User: How can a small helical binder hold a surface where exposed hydrophobic side chains lie among acidic groups and open backbone? My target is the C2 DOCK-type domain of mouse Dedicator of cytokinesis protein 7.

Target sequence: RNLLYIYPQSLNFANRQGSARNITVKVQFMYGEDPSNAMPVIFGKSSCSEFSKEAYTAVVYHNRSPDFHEEIKVKLPATLTDHHHLLFTFYHVSCQQKQNTPLETPVGYTWIPMLQNGRLKTGQFCLPVSLEKPPQAYSVLSPEVPLPGMKWVDNHKGVFNVEVVAV

Starting minibinder: GIRENWERLFELLRENNPEWERAVREVYRRYLESGPPSSKLRYLEALEEFVRRSASLKSEIRRELREVIRELKRRVRAQ

This is the structural model for those sequences.
């Protein structure tokens, strides 16, 4: 298996408190949990020959429950380990520029470990989304197994639909 | 042996810290199923980190988890 295709499908933030209504999803292929460990394995647009460390969906404006229509292509490393996972970070994008206010504000996190029982984890997922940045070592668990003290959108119900296909 | 200690530990977690039982049980399962020593150590180190950061674990359970994890790490390193 050389390639991974990621299809963000839908997000339901209707029961998330706050103003998250202009939503984009950042996708990273991680080795470990440090943000600097995003791997440069995501294919760019058709005219770009360089790999990227991240990809964003198009921003869906004024919709707390957006649908996404993106295909994100990842070059799989030759050897997968338990350190490898997909990280999804959800951002609210501000329509107004204000001093000392960032344009993008993180509003949720979820992930998929690449290996389950030694096998590549693929298929259709409906994932819960954490409200805050996950703690150190989060990727040793799937988000379906909540670590105590974490806060989740809609009381840990699945709210993010994504399909992962290996080729 | 260690298996008997883990089932007793899970019973203690269920009775005293049920919110922790699922997470600890799942990481332990992944530890058992992983093959390479480096992967096994990763899961044990994650358990140590969870125990270290947990304010909600009762002191008896925290102490027992720490002791068992230390022993398992020693055994994996000796291989």
């Amino acid at each position: 298996r050389n390639l991974l295709y990621i299809y963000p499908q839908s997000l339901n933030f209707a029961n998330r408190q706050g103003s998250a209504r202009n939503i984009t999803v950042k996708v990273q292929f991680m080795y470990g949990e440090d943000p600097s460990n995003a791997m440069p394995v995501i294919f760019g647009k058709s005219s770009c020959s360089e790999f990227s460390k991240e990809a964003y969906t198009a921003v869906v404006y004024h919709n707390r429950s957006p649908d996404f229509h993106e295909e994100i292509k990842v070059k799989l490393p030759a050897t997968l380990t338990d350190h490898h996972h997909l990280l999804f970070t959800f951002y609210h994008v501000s329509c107004q520029q204000k001093q000392n206010t960032p344009l993008e504000t993180p509003v949720g996190y979820t992930w998929i470990p690449m290996l389950q029982n030694g096998r590549l984890k693929t298929g259709q997922f409906c994932l819960p989304v954490s409200l805050e940045k996950p703690p150190q070592a989060y990727s040793v668990l799937s988000p379906e197994v909540p670590l105590p003290g974490m806060k989740w959108v809609d009381n840990h119900k699945g709210v993010f639909n994504v399909e992962v296909v290996a080729v | 042996g260690i298996r008997e200690n883990w089932e007793r530990l899970f019973e203690l977690l269920r009775e005293n810290n049920p919110e922790w039982e699922r997470a600890v049980r799942e990481v332990y399962r992944r530890y058992l199923e992983s093959g390479p020593p480096s992967s096994k150590l990763r899961y044990l180190e994650a358990l140590e980190e969870f125990v270290r950061r947990s304010a909600s674990l009762k002191s008896e359970i925290r102490r027992e988890l720490r002791e068992v994890i230390r022993e398992l790490k020693r055994r994996v390193r000796a291989q």

Expert: It has to cover the greasy parts while giving polar groups partners to replace the water they lose. Binder helix 2 lies along the target stretch from V140 to P148, and helix 3 reaches from there to target D82 and H83. The binder has 79 residues, so higher numbers always belong to the target. Every structure and binding outcome here is computed, and none is measured.

User: What does Y43I/F50Y do in helix 3?

Expert: Predicted affinity is far lower, so the start remains the running best. Y43 hydrogen-bonds to target D82, while F50 sits against A137, V140, L141 and L147. Losing that bond or putting a hydroxyl among nonpolar groups could hurt, but the mutant has no reliable placement to explain it.

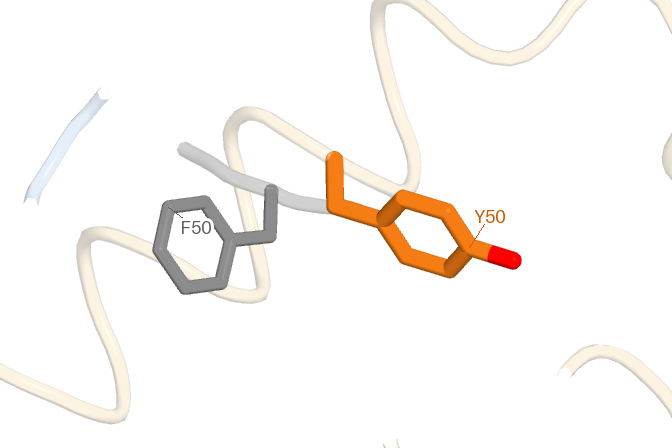
F50Y, with the old binder laid onto the new pose, the old side chain gray and the new one orange; target residues, blue in other close-ups, are too distant to draw. The close-ups each come from a single predicted structure, whose polar contacts are dashed; the description keeps to bonds found in a majority of the models.

User: And Y43K alone?

Expert: Predicted affinity increases, making this the running best. Lysine replaces the hydrogen bond to target D82 with a salt bridge, and binder R42 also pairs with that acid. Matching the charge appears to be worth more than the tyrosine ring's packing.

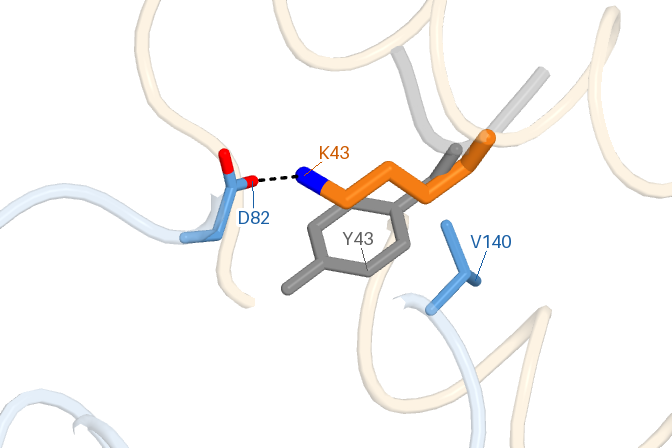
Y43K beside target D82 and V140.

User: What about R22F/R42H?

Expert: Computed binding goes down, and the pair is dropped. In helix 3, histidine still touches target H83 but lacks arginine's salt bridges to target E33 and D82. In helix 2, F22 trades a hydrogen bond to the E144 backbone for contact with P146. Either polar loss could be responsible.

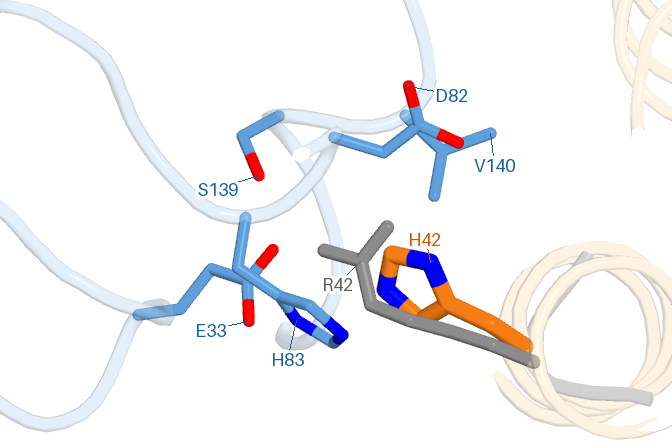
R42H with target E33, D82, H83, S139 and V140.

User: How does F50W/R53K fare?

Expert: It is predicted to strengthen binding slightly, and both edits carry forward. Tryptophan keeps the hydrophobic contacts, reaches target V140 and hydrogen-bonds to the Q136 backbone, which phenylalanine's ring cannot do. Further along helix 3, K53 leaves P135 and only grazes Q136. The indole is a plausible source of the gain, though it isn't tested alone.

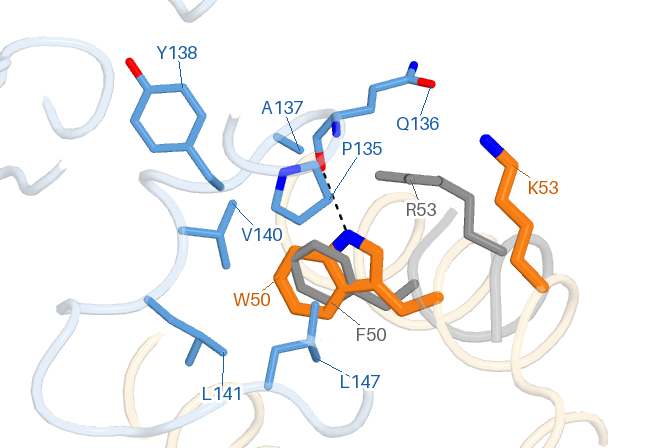
F50W/R53K near target P135, Q136, A137, V140, L141 and L147.

User: What happens with K40S/K43F?

Expert: This mutant is much less likely to bind, by the model, and is set aside without a dependable pose. Binder K40 has no lasting target contact, whereas K43 pairs with D82, as phenylalanine cannot. Both edits also remove positive charge from helix 3, which may matter near an acid.

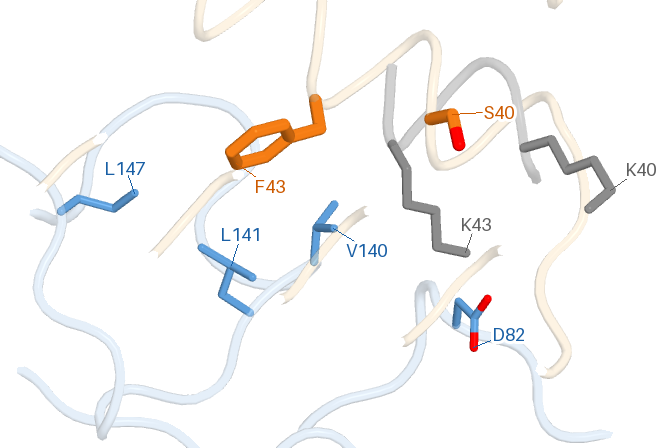
K40S/K43F with target D82, V140, L141 and L147.

User: And W20V/W50L?

Expert: Predicted affinity decreases sharply, so both tryptophans stay. W20 in helix 2 covers target L147 and P148, and W50 meets L147 from helix 3. Smaller aliphatic side chains probably cannot span this patch, and leucine cannot bond to the Q136 backbone. The mutant's own placement is uncertain.

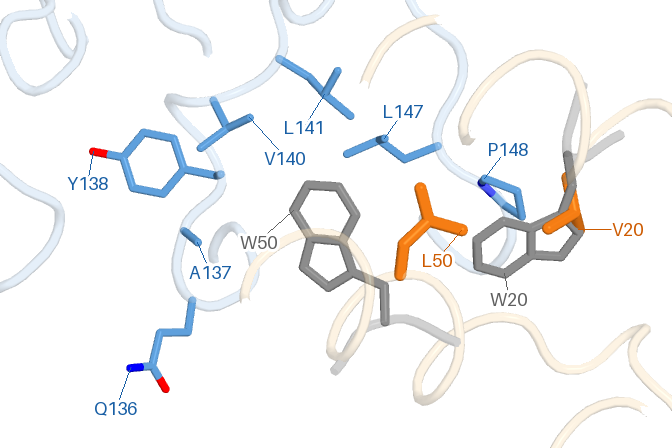
W20V/W50L with target Q136, A137, V140, L141, L147 and P148.

User: What does P37R/K43I give?

Expert: Computed binding is about the same, and the running best stands. Position 37 in helix 3 makes no steady contact with either side chain. I43 gives up the salt bridge to target D82 and leans on V140, while binder R42 picks up a bridge to D82, perhaps compensating.

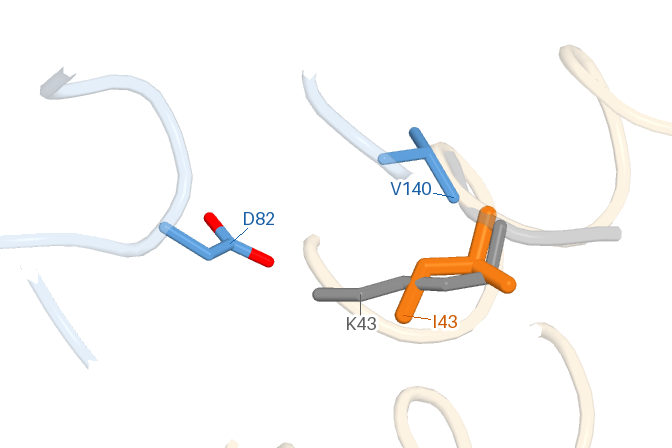
K43I beside target D82 and V140.

User: What about V76L/A78S, near the binder's C terminus?

Expert: Predicted affinity is lower, and neither edit is kept. Position 76 in helix 4 and position 78 in the following loop have no stable target contact before or after. Some helix 2 contacts rearrange, but they don't clearly explain the decline.

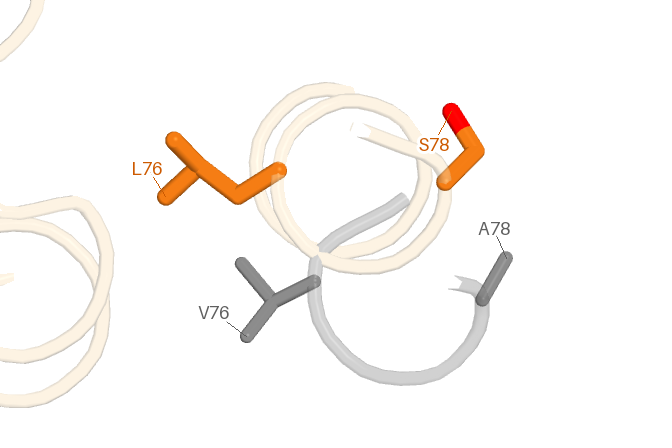
V76L/A78S, with no target residue near enough to draw.

User: How does R30N/E49Y compare?

Expert: Computed binding goes up, and this becomes the running best. In helix 2, the shorter N30 keeps arginine's hydrogen bond to the target V140 backbone while shedding its packing. In helix 3, Y49 rests against Q136, which glutamate hardly reaches. A broad ring may help, as may removing an acid, but the edits share the credit.

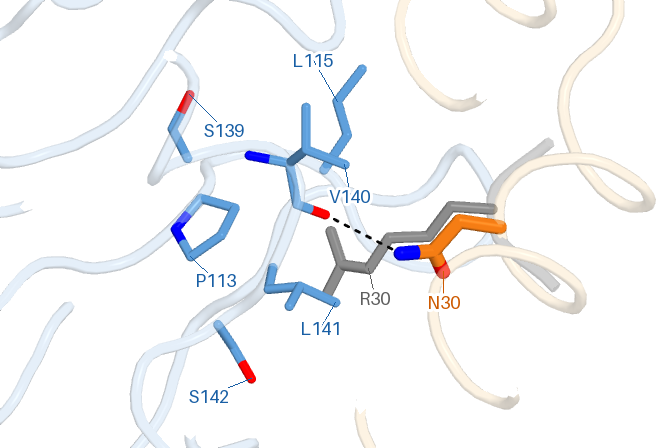
R30N with target residues including S139, V140, L141 and S142.

User: What if K43Y/Y49E restores those starting residues?

Expert: That is predicted to weaken binding, so K43 and Y49 remain. The salt bridge to target D82 reverts to a hydrogen bond, and contact with Q136 fades. This agrees with the earlier preference for lysine over tyrosine at 43, and leaves Y49's own contribution unresolved.

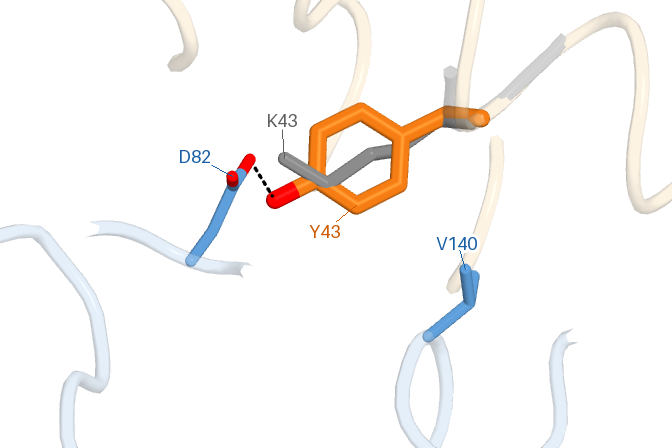
K43Y next to target D82 and V140.

User: And W20F/K43I?

Expert: Predicted affinity is much lower; the mutant has no trustworthy pose and is discarded. Isoleucine cannot pair with target D82, but it is tolerated alongside P37R in an earlier background. Suspicion therefore falls on F20, whose smaller ring may cover L147 and P148 poorly.

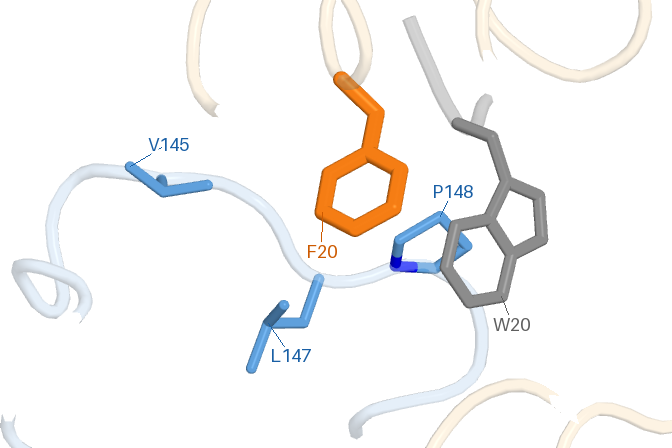
W20F with target V145, L147 and P148.

User: What comes of N30L/S39N?

Expert: Binding is less likely, by the model, and the running best is unchanged. Leucine touches target L141 but cannot hydrogen-bond to the V140 backbone. In helix 3, N39 merely brushes D82, where serine forms a hydrogen bond. Added nonpolar contact apparently fails to repay these polar losses.

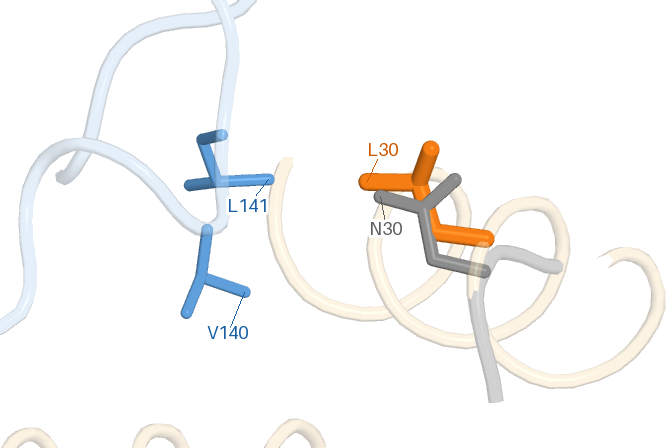
N30L beside target V140 and L141.

User: What does W20Q do by itself?

Expert: Computed binding goes down steeply, and W20 stays. The model cannot settle on a placement. This single edit shows that the position matters, probably because a flexible polar amide is a poor substitute for a broad ring against target L147 and P148.

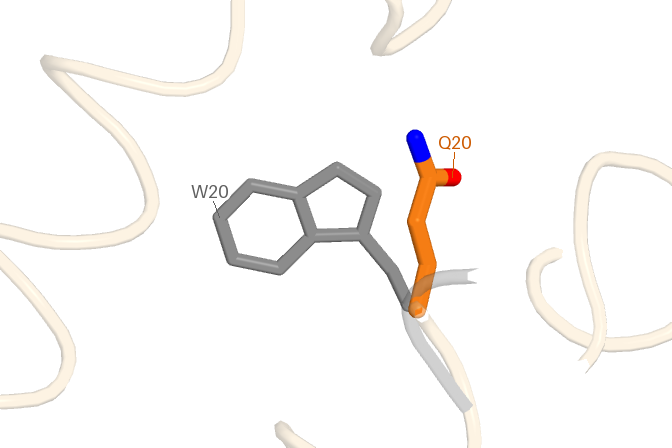
W20Q, with the old binder laid onto the new pose and no target residue within drawing distance.

User: How about R42N/K43R?

Expert: Predicted affinity hardly changes, and the pair is not adopted. N42 hydrogen-bonds to target D82 but loses arginine's wider network with target E33, H83 and S139. R43 keeps the D82 salt bridge and adds a bond to the V140 backbone and contact with L141. The binder shifts, so the neighboring arginine may compensate through a different fit.

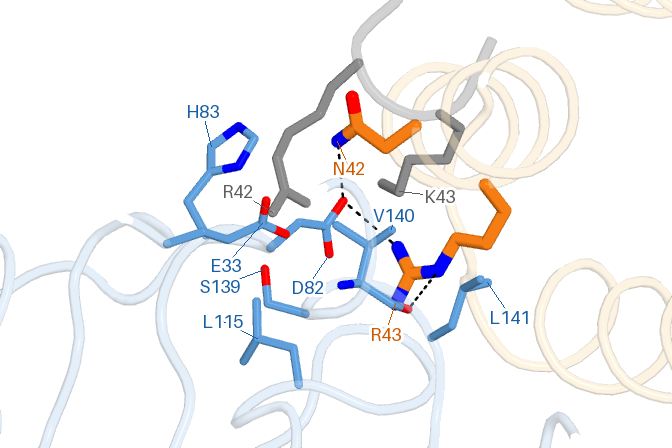
R42N/K43R among target E33, D82, H83, S139, V140 and L141.

User: And R22V/E33Q, both in binder helix 2?

Expert: Computed binding stays roughly level, leaving the running best in place. Valine loses the bond to the target E144 backbone and most contact with V145. Binder Q33 hydrogen-bonds to N117, which glutamate only skims. These changes may cancel, or each may matter little.

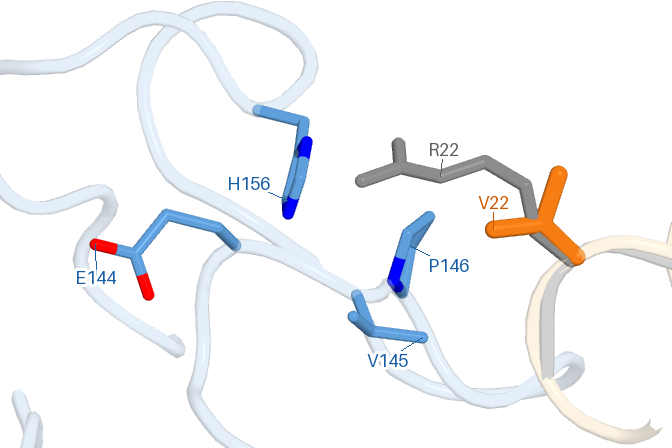
R22V near target E144, V145, P146 and H156.

User: What does W20Q/R42Y do?

Expert: It is predicted to weaken binding greatly and is rejected, with no credible pose. Tyrosine cannot reproduce R42's salt bridges to target E33 and D82. However, W20Q alone, which takes the ring off L147 and P148, already causes a large drop, so this says little about Y42.

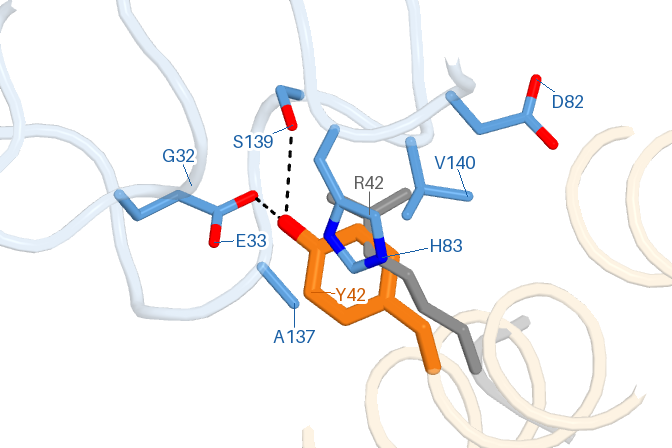
R42Y with target residues including E33, D82, H83 and S139.

User: And S39H?

Expert: Predicted affinity decreases markedly, so serine is retained. Its small hydroxyl hydrogen-bonds to target D82. A bulky imidazole may not fit there, which would also suit asparagine's failure to keep that bond, but the pose is too uncertain to demonstrate a clash.

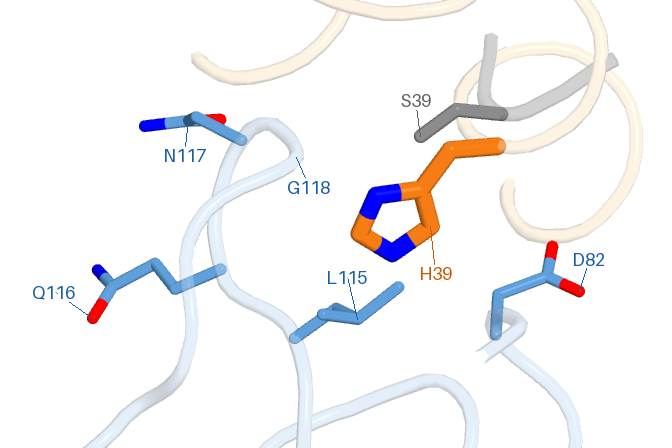
S39H, with the old binder laid onto the new pose, near target D82, L115, Q116, N117 and G118.

User: What happens with R22W/K43Q?

Expert: The mutant is about as likely to bind, by the model, and is not carried forward. W22 lies against target V145 and P146 instead of bonding to the E144 backbone. Q43 loses the salt bridge and makes only glancing contact with D82 and V140. The new ring's packing might offset those losses.

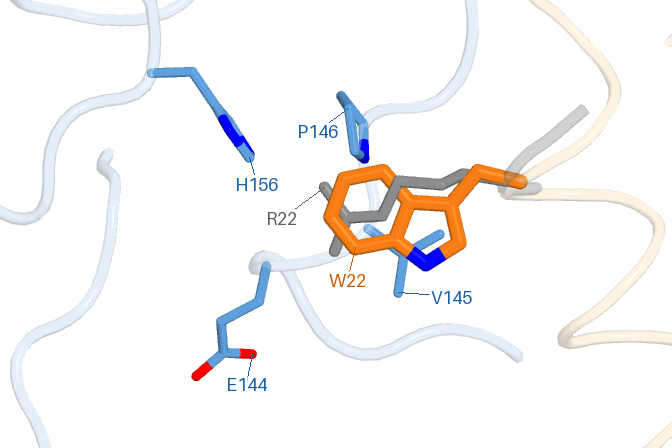
R22W with target E144, V145, P146 and H156.

User: What about R42D/Y49H?

Expert: Computed binding goes far down, and the running best holds. D42 puts a negative charge near target D82, where arginine supplies a positive one, while H49 still contacts Q136. The binder shifts and its W20 loses L147. Repulsion is a likely cause, though the two edits aren't separated.

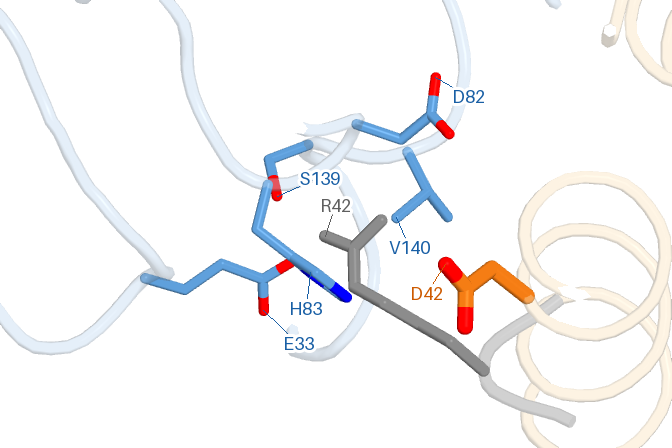
R42D among target E33, D82, H83, S139 and V140.

User: Which design is best overall?

Expert: The one carrying R30N/Y43K/E49Y/F50W/R53K. Its predicted affinity is far higher than the start's, and its interface is modelled with confidence.

Final sequence: GIRENWERLFELLRENNPEWERAVREVYRNYLESGPPSSKLRKLEALEYWVRKSASLKSEIRRELREVIRELKRRVRAQ

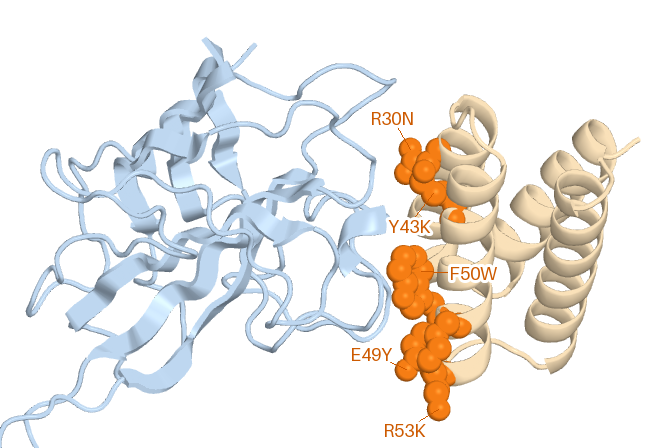
The final complex, with the target pale blue, the binder pale orange and side chains that differ from the start as orange spheres.

User: So what does this target want from a binder?

Expert: The predictions favor large aromatics over the hydrophobic patch: binder W20 on target L147 and P148, and W50 on A137, V140, L141 and L147, with a hydrogen bond to the Q136 backbone. They also favor N30 bonding to the V140 backbone and Y49 resting on Q136, although these two arrive as a pair.

Around target D82, they favor a small hydrogen-bonding serine at binder position 39 and positive charge at 42 and 43. There is some latitude: isoleucine or glutamine at 43, and asparagine at 42 beside R43, each break even in a paired edit. Binder position 22 also accepts quite different side chains in some combinations.

They argue against a smaller or polar residue at 20, bulk at 39, an aromatic in place of K43, and an acid at 42 facing the target's own. The warnings about 20 and 39 have support from single edits, as does lysine over tyrosine at 43; the rest is inferred from pairs.